Interviewer: The target is protein-L-isoaspartate O-methyltransferase from Hyphomicrobiales, possibly one domain of it: MSDHPASAVEARGALLLALRQAGARDVDVLRAIETVQREIFVPFALRDLAQRNCALPIACGQTMEAPGDLARMLEALQLDPAHRVMEIGAGSGYSTAVLSRLARDVVSFERFHSLSVEARTRLEQLGVANAVVHCADGLAEPERFGRFDRILVHAKLPAPDARLLGSLAPNGRLVCALPAKTGQGADLCIVVAPQGDIWRLNSSRLGAALIGVAAVL

The starting design is a 93-residue minibinder: DVIEALEKALSRNSPEFKEAAEALEDPELSEQFRQLSRWAKAIGDFLRDSLEIIVSRLFRKVGIDHPEVADRVVEVLIEEAKREREEEEERRR

Folding the sequences together gives this model.
């Protein structure tokens, strides 16, 4: 009923309004989120929540970020269509699909085999040609894959990883969650090459949602 | 285990709580709440708003729309997740 095709158009419009009310301002990011059908990436049992601004559980104990949180992370990256992007934690593949509309290409990593297979299948279903998902721990040997203008990590890190920083192109950016300065929870952070300067964003709840995800092998 | 905690919390003598407790006898609904409990352990209470939306949706799918029930269920899921994290920390020490 509420997922009728006309209702689906209305639901996407309501989501975009909610994202703007929550502070998302980058038109290209908002357009990419609107264009990528989140329903394809949401577990079947929860598809009626696909256009809600909420985080959803996915397989392997992992989390699909709320669209508003994803928007904040993507805005922090300052993406350009010429950028080569590394993503750690493909998860459902949704953020990979959104990134593919905002960057030249995306190299994404997912350590859980079943998640990586599902993400690849969904990306193929959508005809995404400029993203690849590797079933691997992207934190293990990031230098094997060249240099990236932007790196997005869907996980809390104990500190900016030197090997990830070494994988950044000149003037590159890494976005991740770091432990909160208060000692509780996590902050969303931008880490800027080459010096590793850290800029903390006032959205520590996003970082907390990623706690423990990347720490699971 | 989490289903036992939910059943205990929903044992109030009111029609709304009784209806929810009876709904948990459905194995499909019970399994969905077990999955949410495992997810709550990973996220703690930082995504409480998302958990509230999902819990309300799961009950609404079976015809239950009682905010006080959903609120209590969310509290139990968070409490059980916290207890399990504390037990794991004790085992590692």
């Amino acid at each position: 009923m509420s997922d009728h095709p006309a209702s689906a158009v209305e639901a996407r419009g309501a989501l975009l309004l909610a994202l703007r009310q929550a502070g998302a301002r980058d038109v290209d990011v908002l357009r990419a989120i609107e264009t990528v059908q989140r329903e394809i990436f949401v577990p079947f049992a929860l598809r009626d929540l696909a256009q809600r601004n909420c985080a959803l559980p996915i397989a392997c104990g992992q989390t699909m970020e709320a669209p508003g949180d994803l928007a904040r992370m993507l805005e922090a990256l300052q993406l350009d269509p010429a950028h080569r992007v590394m993503e750690i934690g493909a998860g459902s593949g949704y953020s990979t699909a959104v990134l593919s509309r905002l960057a030249r290409d995306v190299v994404s990593f997912e350590r859980f085999h079943s998640l990586s297979v599902e993400a690849r299948t969904r990306l193929e279903q959508l005809g995404v040609a400029n993203a690849v998902v590797h079933c691997a721990d992207g934190l293990a040997e990031p230098e094997r894959f060249g240099r990236f203008d932007r790196i997005l990590v869907h996980a809390k890190l104990p500190a900016p990883d030197a090997r990830l920083l070494g994988s950044l192109a000149p003037n590159g950016r890494l976005v991740c969650a770091l432990p909160a300065k208060t000692g509780q929870g996590a902050d969303l952070c931008i880490v800027v090459a080459p010096q590793g300067d850290i800029w903390r964003l006032n959205s520590s709840r996003l970082g907390a949602a990623l706690i423990g995800v990347a720490a699971v092998l | 285990d989490v289903i036992e905690a939910l059943e205990k919390a929903l044992s109030r003598n009111s029609p709304e709580f009784k209806e929810a407790a009876e709904a948990l006898e459905d194995p499909e609904l019970s399994e969905q709440f077990r999955q949410l409990s495992r997810w709550a352990k990973a996220i703690g209470d930082f995504l409480r708003d998302s958990l509230e939306i999902i819990v309300s949706r799961l009950f609404r799918k079976v015809g239950i729309d009682h905010p006080e029930v959903a609120d209590r269920v969310v509290e139990v899921l968070i409490e059980e997740a916290k207890r399990e994290r504390e037990e794991e920390e004790e085992r590692r020490r």

How does it sit on the target?

Designer: All the structures and outcomes here are computed predictions, and none comes from an experiment. The binder uses its third and fourth helices and the loop between them. From helix 3, Trp39 rests on the target's Ala55, Leu56, Pro57 and Thr63, hydrogen bonding to that threonine. In the loop, Phe46 meets target Ala208, and Leu47 meets target Ala55 and Ala209.

Along helix 4, Ser50 hydrogen bonds to the backbone of target Ala55, Ile53 lies against target Leu49, Arg52 and Cys54, and Ile54 touches target Leu56. Binder Arg57 forms a salt bridge with target Asp48.

Interviewer: The first variant is A42V+I43L, in helix 3. Ala42 only grazes target Gly61, and Ile43 brushes target Thr63 and Ala209. What happens?

Designer: Computed binding goes down, so the start remains the running best. Val42 reaches target Val213 and Leu43 settles on target Thr63, but binder Leu47 loses target Ala55. The reshaped side chains may disturb the neighbouring loop, though neither edit can be blamed alone.

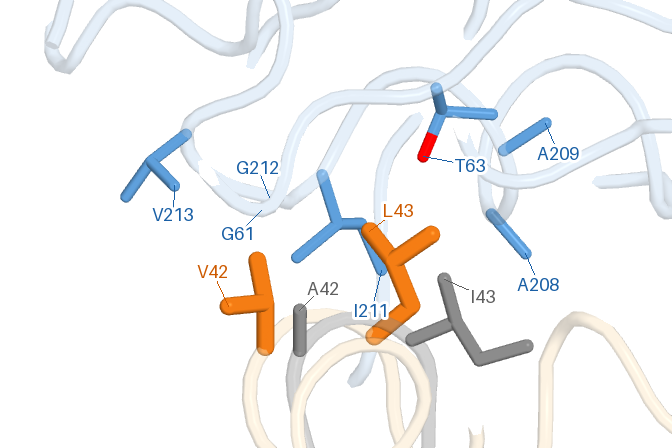
A42V+I43L near target Gly61, Thr63 and Val213, with old side chains gray, new ones orange and target residues blue. Each close-up shows one of several predicted models, with close polar atoms joined by dashes; only those that persist from model to model count as bonds in the text.

Interviewer: What about S50L+I54D, in helix 4? Ser50 bonds to the backbone of target Ala55, and Ile54 leans on target Leu56.

Designer: Predicted affinity decreases sharply, and the variant has no reliable placement on the target. Leucine cannot make serine's side-chain hydrogen bond, and aspartate brings a charge to a nonpolar patch. Either or both could be responsible.

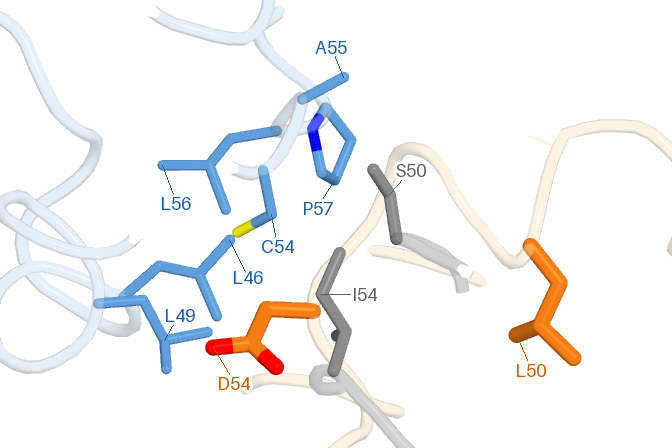
S50L+I54D laid onto the earlier design's pose, beside target Leu49, Ala55 and Leu56.

Interviewer: Take D45E+R57Y. Asp45, in the loop, has no consistent target contact. Arg57 pairs with target Asp48, touches Leu49 and bonds to the backbone of Ala45.

Designer: Computed binding goes up, and this becomes the running best. Tyr57 lies across target Leu46, Asp48 and Leu49 and hydrogen bonds to Asp48, while binder Ile54 gains target Leu49. The ring plausibly suits the leucines while its hydroxyl satisfies the aspartate. Glu45 has no lasting contact, so tyrosine is the likelier cause, but the edits arrive together.

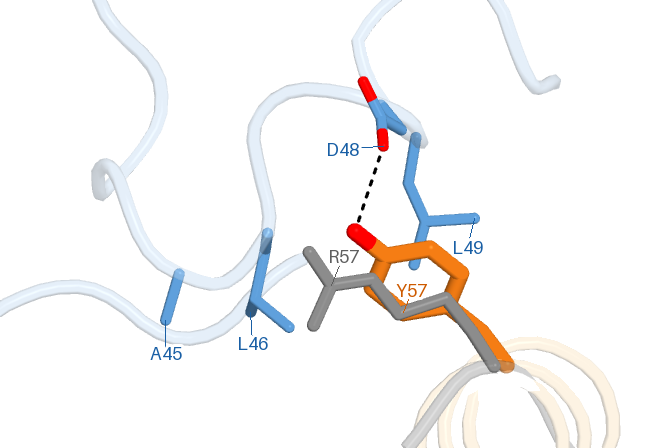
R57Y beside target Ala45, Leu46, Asp48 and Leu49.

Interviewer: From there, how does I43A+Y57K fare? Ile43 lightly touches target Thr63 and Ile211, and Tyr57 has the contacts you just described.

Designer: Predicted affinity decreases. Ala43 makes only glancing contacts. Lys57 touches the same target residues as tyrosine, salt bridges to Asp48 and bonds to the backbone of Ala45. However, binder Lys61 loses its own bond to that backbone, and Ile54 loses target Leu49. This fits a preference for a ring at position 57, though trimming Ile43 may also matter.

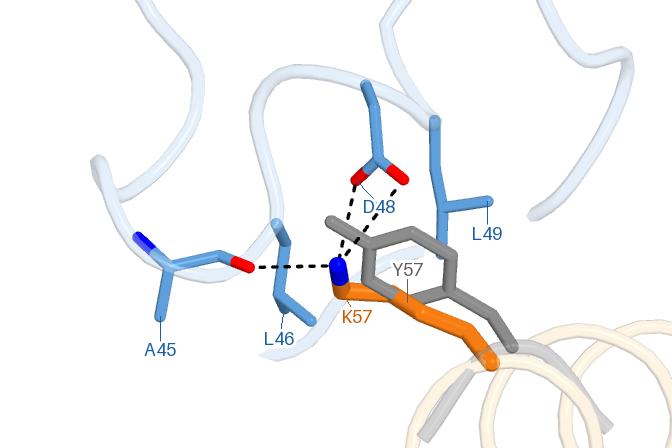
Y57K among target Ala45, Leu46, Asp48 and Leu49.

Interviewer: And F46Y+K61V? In the running best, Phe46 sits against target Gly185, Ala208 and Ile211, and Lys61, in helix 4, has that bond to target Ala45.

Designer: Computed binding stays about level, so neither edit is kept. Tyr46 retains only target Ala208, and Val61 has no regular partner. The lysine's hydrogen bond seems dispensable, unless the edits offset each other.

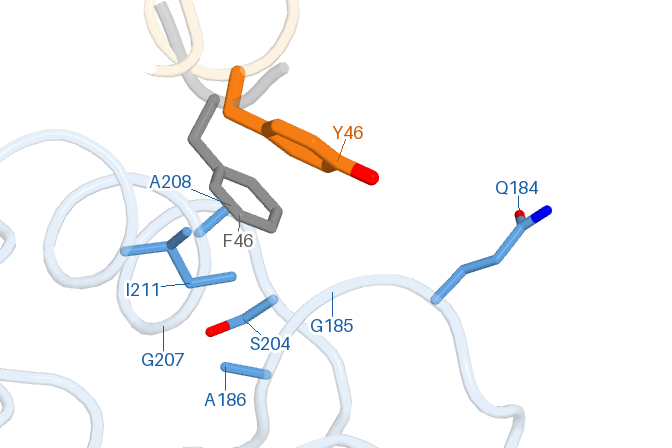
F46Y near target Gly185, Ala208 and Ile211.

Interviewer: What does I43Q do by itself, given how lightly Ile43 meets target Thr63 and Ile211?

Designer: It leaves predicted affinity essentially unchanged and is not carried forward. Gln43 hydrogen bonds to target Thr63 and touches Val213, and binder Tyr57 adds a bond to the backbone of target Ala45. The new bonds may only repay the cost of taking polar groups out of water.

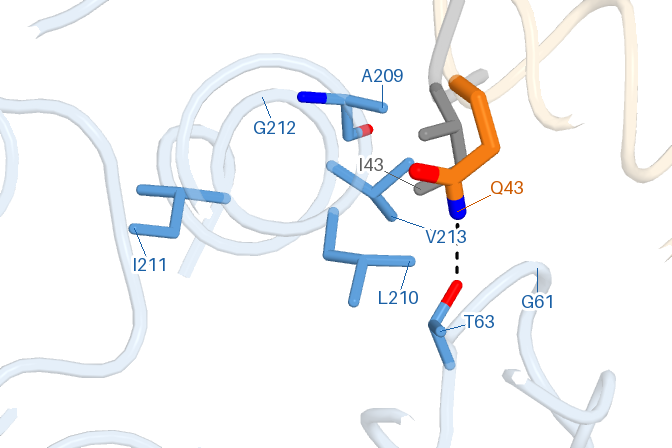
I43Q beside target Thr63, Ile211 and Val213.

Interviewer: Consider W39Y+I53L. Trp39 covers target Ala55, Leu56, Pro57 and Thr63, bonding to Thr63 and now to the backbone of Gln62. Ile53 touches target Leu49 and Cys54.

Designer: Computed binding goes down a long way. Tyr39 holds only target Pro57, without the hydrogen bonds, and Leu53 trades target Leu49 for Arg52. The smaller ring probably cannot span the surface that tryptophan covers, although the edit at 53 may share the blame.

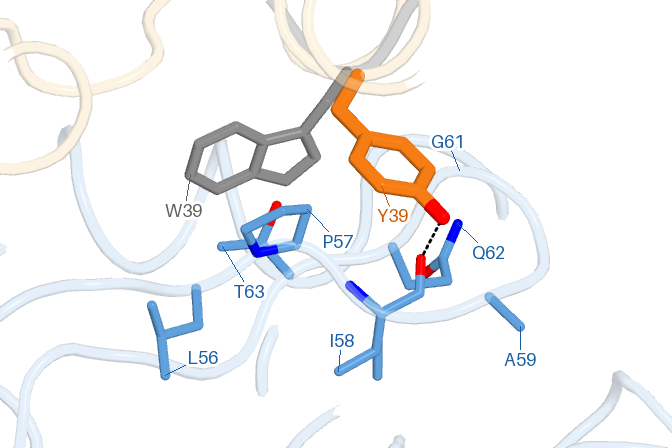
W39Y with target Leu56, Pro57, Gln62 and Thr63.

Interviewer: How about L47E+I53V? Loop residue Leu47 has no stable contact in the running best, and Ile53 lies on target Leu49 and Cys54.

Designer: Predicted affinity hardly moves, and the running best stands. Val53 keeps both partners and adds target Arg52, so a smaller branched side chain seems adequate. Glu47 touches target Ala209 but comes near target Asp69, where repulsion could cancel a gain.

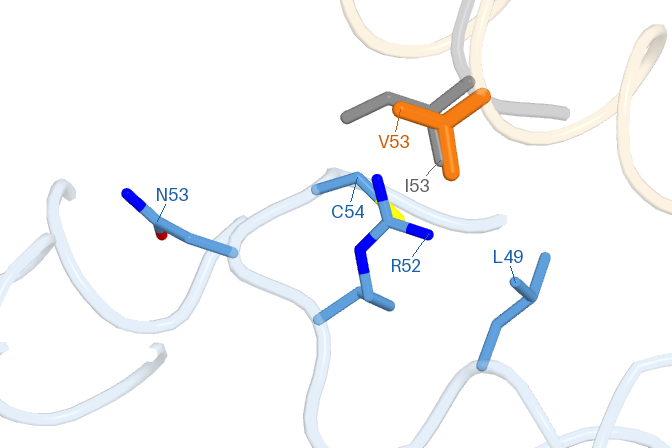
I53V next to target Leu49, Arg52 and Cys54.

Interviewer: Gln32, in helix 3, just skims target Ala45. What comes of Q32Y?

Designer: Computed binding is much the same, so glutamine stays. Tyr32 rests more fully on target Ala45, but an alanine probably offers too little surface to matter.

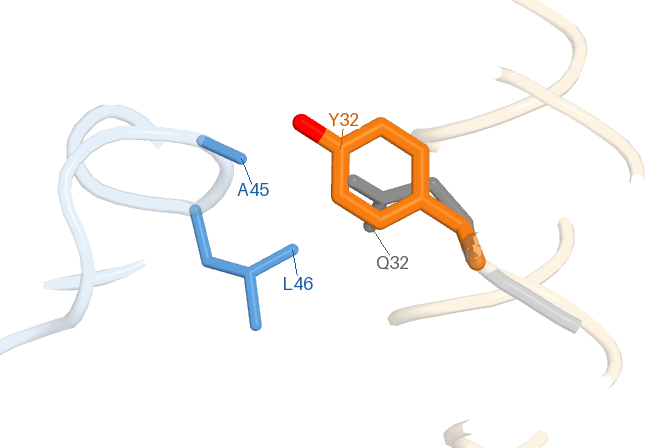
Q32Y near target Ala45 and Leu46.

Interviewer: A turn along that helix, Leu36 grazes target Pro57. What about L36Y?

Designer: With that edit, predicted affinity decreases. Tyr36 presses against target Leu46 and Pro57, while binder Lys61 loses its bond to target Ala45. The bulkier ring may shift how the binder sits, but the contacts do not settle the cause.

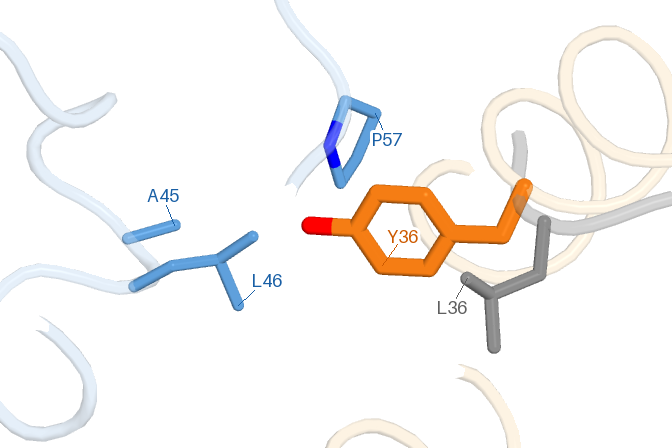
L36Y beside target Ala45, Leu46 and Pro57.

Interviewer: Back at Gln32 and its faint contact with target Ala45, what does Q32L give?

Designer: There is no real change in computed binding, and the edit is dropped. Leu32 sits on target Ala45, and binder Phe46 picks up target Arg205. As with tyrosine, closer contact here appears to be worth little.

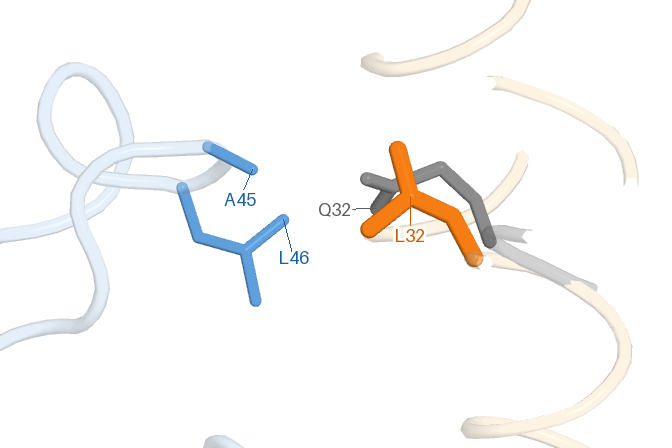
Q32L alongside target Ala45 and Leu46.

Interviewer: Then S50D. Ser50 touches target Ala55 and hydrogen bonds to its backbone.

Designer: Predicted affinity increases, so S50D joins D45E+R57Y in the running best. Asp50 keeps the contact and bond with target Ala55, touches Cys54 and forms a salt bridge with Arg205, although binder Ile53 loses target Leu49. This edit stands alone and earns the credit, probably because a short acidic side chain adds a charge pair while preserving the backbone bond.

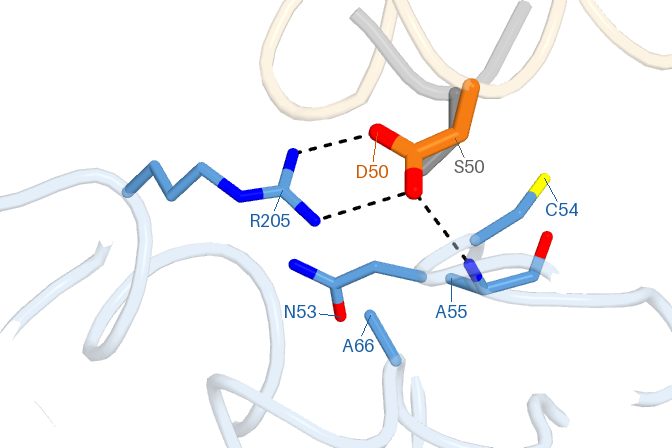
S50D among target Cys54, Ala55 and Arg205.

Interviewer: On that design, what does A40Q+A42N do? In helix 3, Ala40 has no regular target partner, and Ala42 brushes target Gly61.

Designer: Computed binding holds about steady, and both alanines stay. Gln40 finds no partner either, and Asn42 rests against target Gly61, seemingly too small a contact to help.

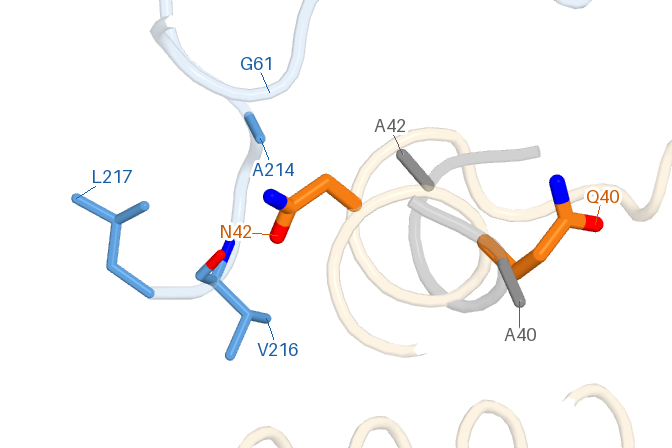
A40Q+A42N with target Gly61, Ala214, Val216 and Leu217.

Interviewer: And I43Q+G44E? Ile43 now only skims target Thr63, and Gly44, in the loop, has no persistent contact.

Designer: Predicted affinity is about the same, so the running best is unchanged. Gln43 bonds to target Thr63. Glu44 salt bridges to target Lys156 and lies on Ala208, with a hydrogen bond between their backbones. Binder Trp39 gains a bond to the backbone of target Gln62 but loses Ala55. Shedding water from the new polar groups, or giving up glycine's freedom in the loop, may absorb the benefit.

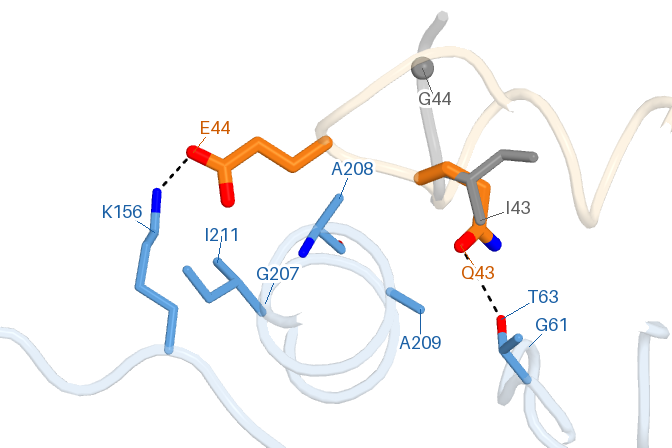
I43Q+G44E near target Thr63, Lys156 and Ala208.

Interviewer: What does L36Y do with Asp50 in place? Leu36 still makes slight contact with target Pro57.

Designer: Computed binding goes down again. Tyr36 meets target Leu46 and Pro57 as before, and binder Ile53 regains target Leu49. Lys61 loses no bond this time, so that cannot explain both results. Crowding by the ring could, but it remains a guess.

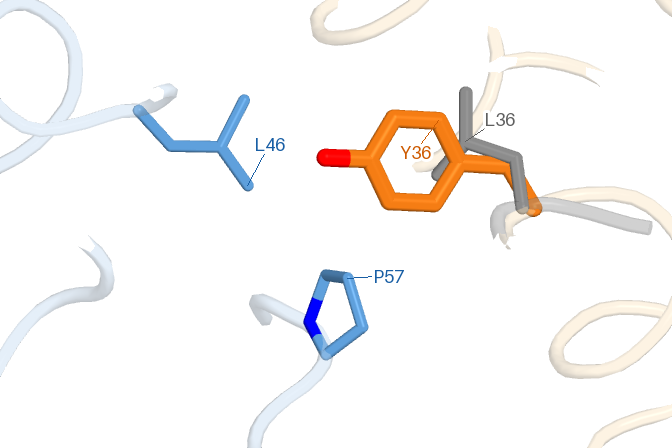
L36Y next to target Leu46 and Pro57.

Interviewer: How does I54M fare? Ile54 now nestles against target Leu49, Leu56 and Pro57.

Designer: Predicted affinity decreases steeply. Met54 keeps target Pro57 and reaches Leu46, but leaves Leu49 and Leu56. Both side chains are nonpolar, which suggests that shape matters: compact, branched isoleucine seems to fill this spot in a way that long, flexible methionine does not.

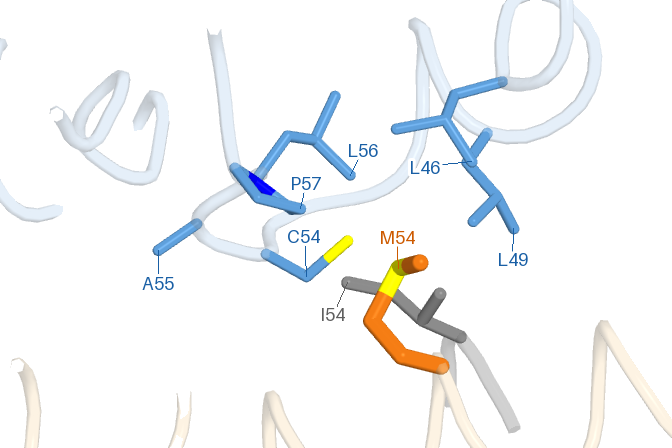
I54M among target Leu46, Leu49, Leu56 and Pro57.

Interviewer: Which design comes out best overall?

Designer: The one carrying D45E+S50D+R57Y. Its computed binding is far above that of the start, and its interface is predicted with confidence. Its sequence is: DVIEALEKALSRNSPEFKEAAEALEDPELSEQFRQLSRWAKAIGEFLRDDLEIIVSYLFRKVGIDHPEVADRVVEVLIEEAKREREEEEERRR

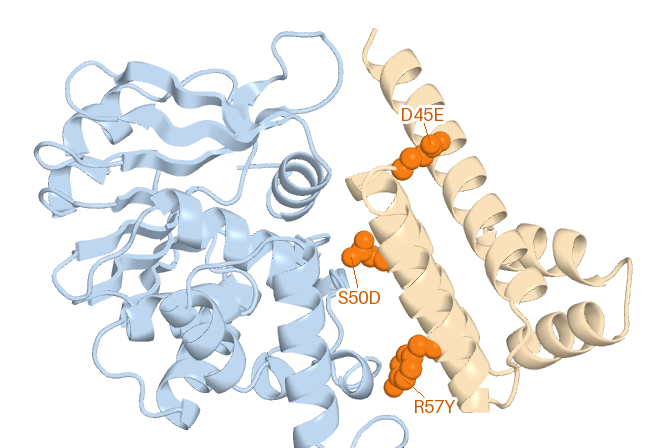
The whole final complex, with the target pale blue, the binder pale orange and side chains that differ from the start as orange spheres.

Interviewer: So what does this target want from a binder?

Designer: The predictions favor a closely fitted nonpolar centre with well-placed polar groups around it. That means tryptophan at binder position 39, spanning target Ala55 to Pro57 and bonding to Thr63, and isoleucine at 54, against target Leu49, Leu56 and Pro57. They favor aspartate at 50, linking the backbone of target Ala55 with Arg205, and tyrosine at 57, covering target Leu46 and Leu49 while bonding to Asp48. Single edits support the choices at 50 and 54, whereas those at 39 and 57 rest on paired edits.

The predictions argue against methionine at 54 and tyrosine at 36. Less certainly, they also disfavor aspartate at 54, leucine at 50, a smaller ring at 39 and a positive side chain at 57. Closer contact at 32 and extra polar bonds at 43 and 44 leave computed binding about level, so an added contact is not enough reason to keep an edit.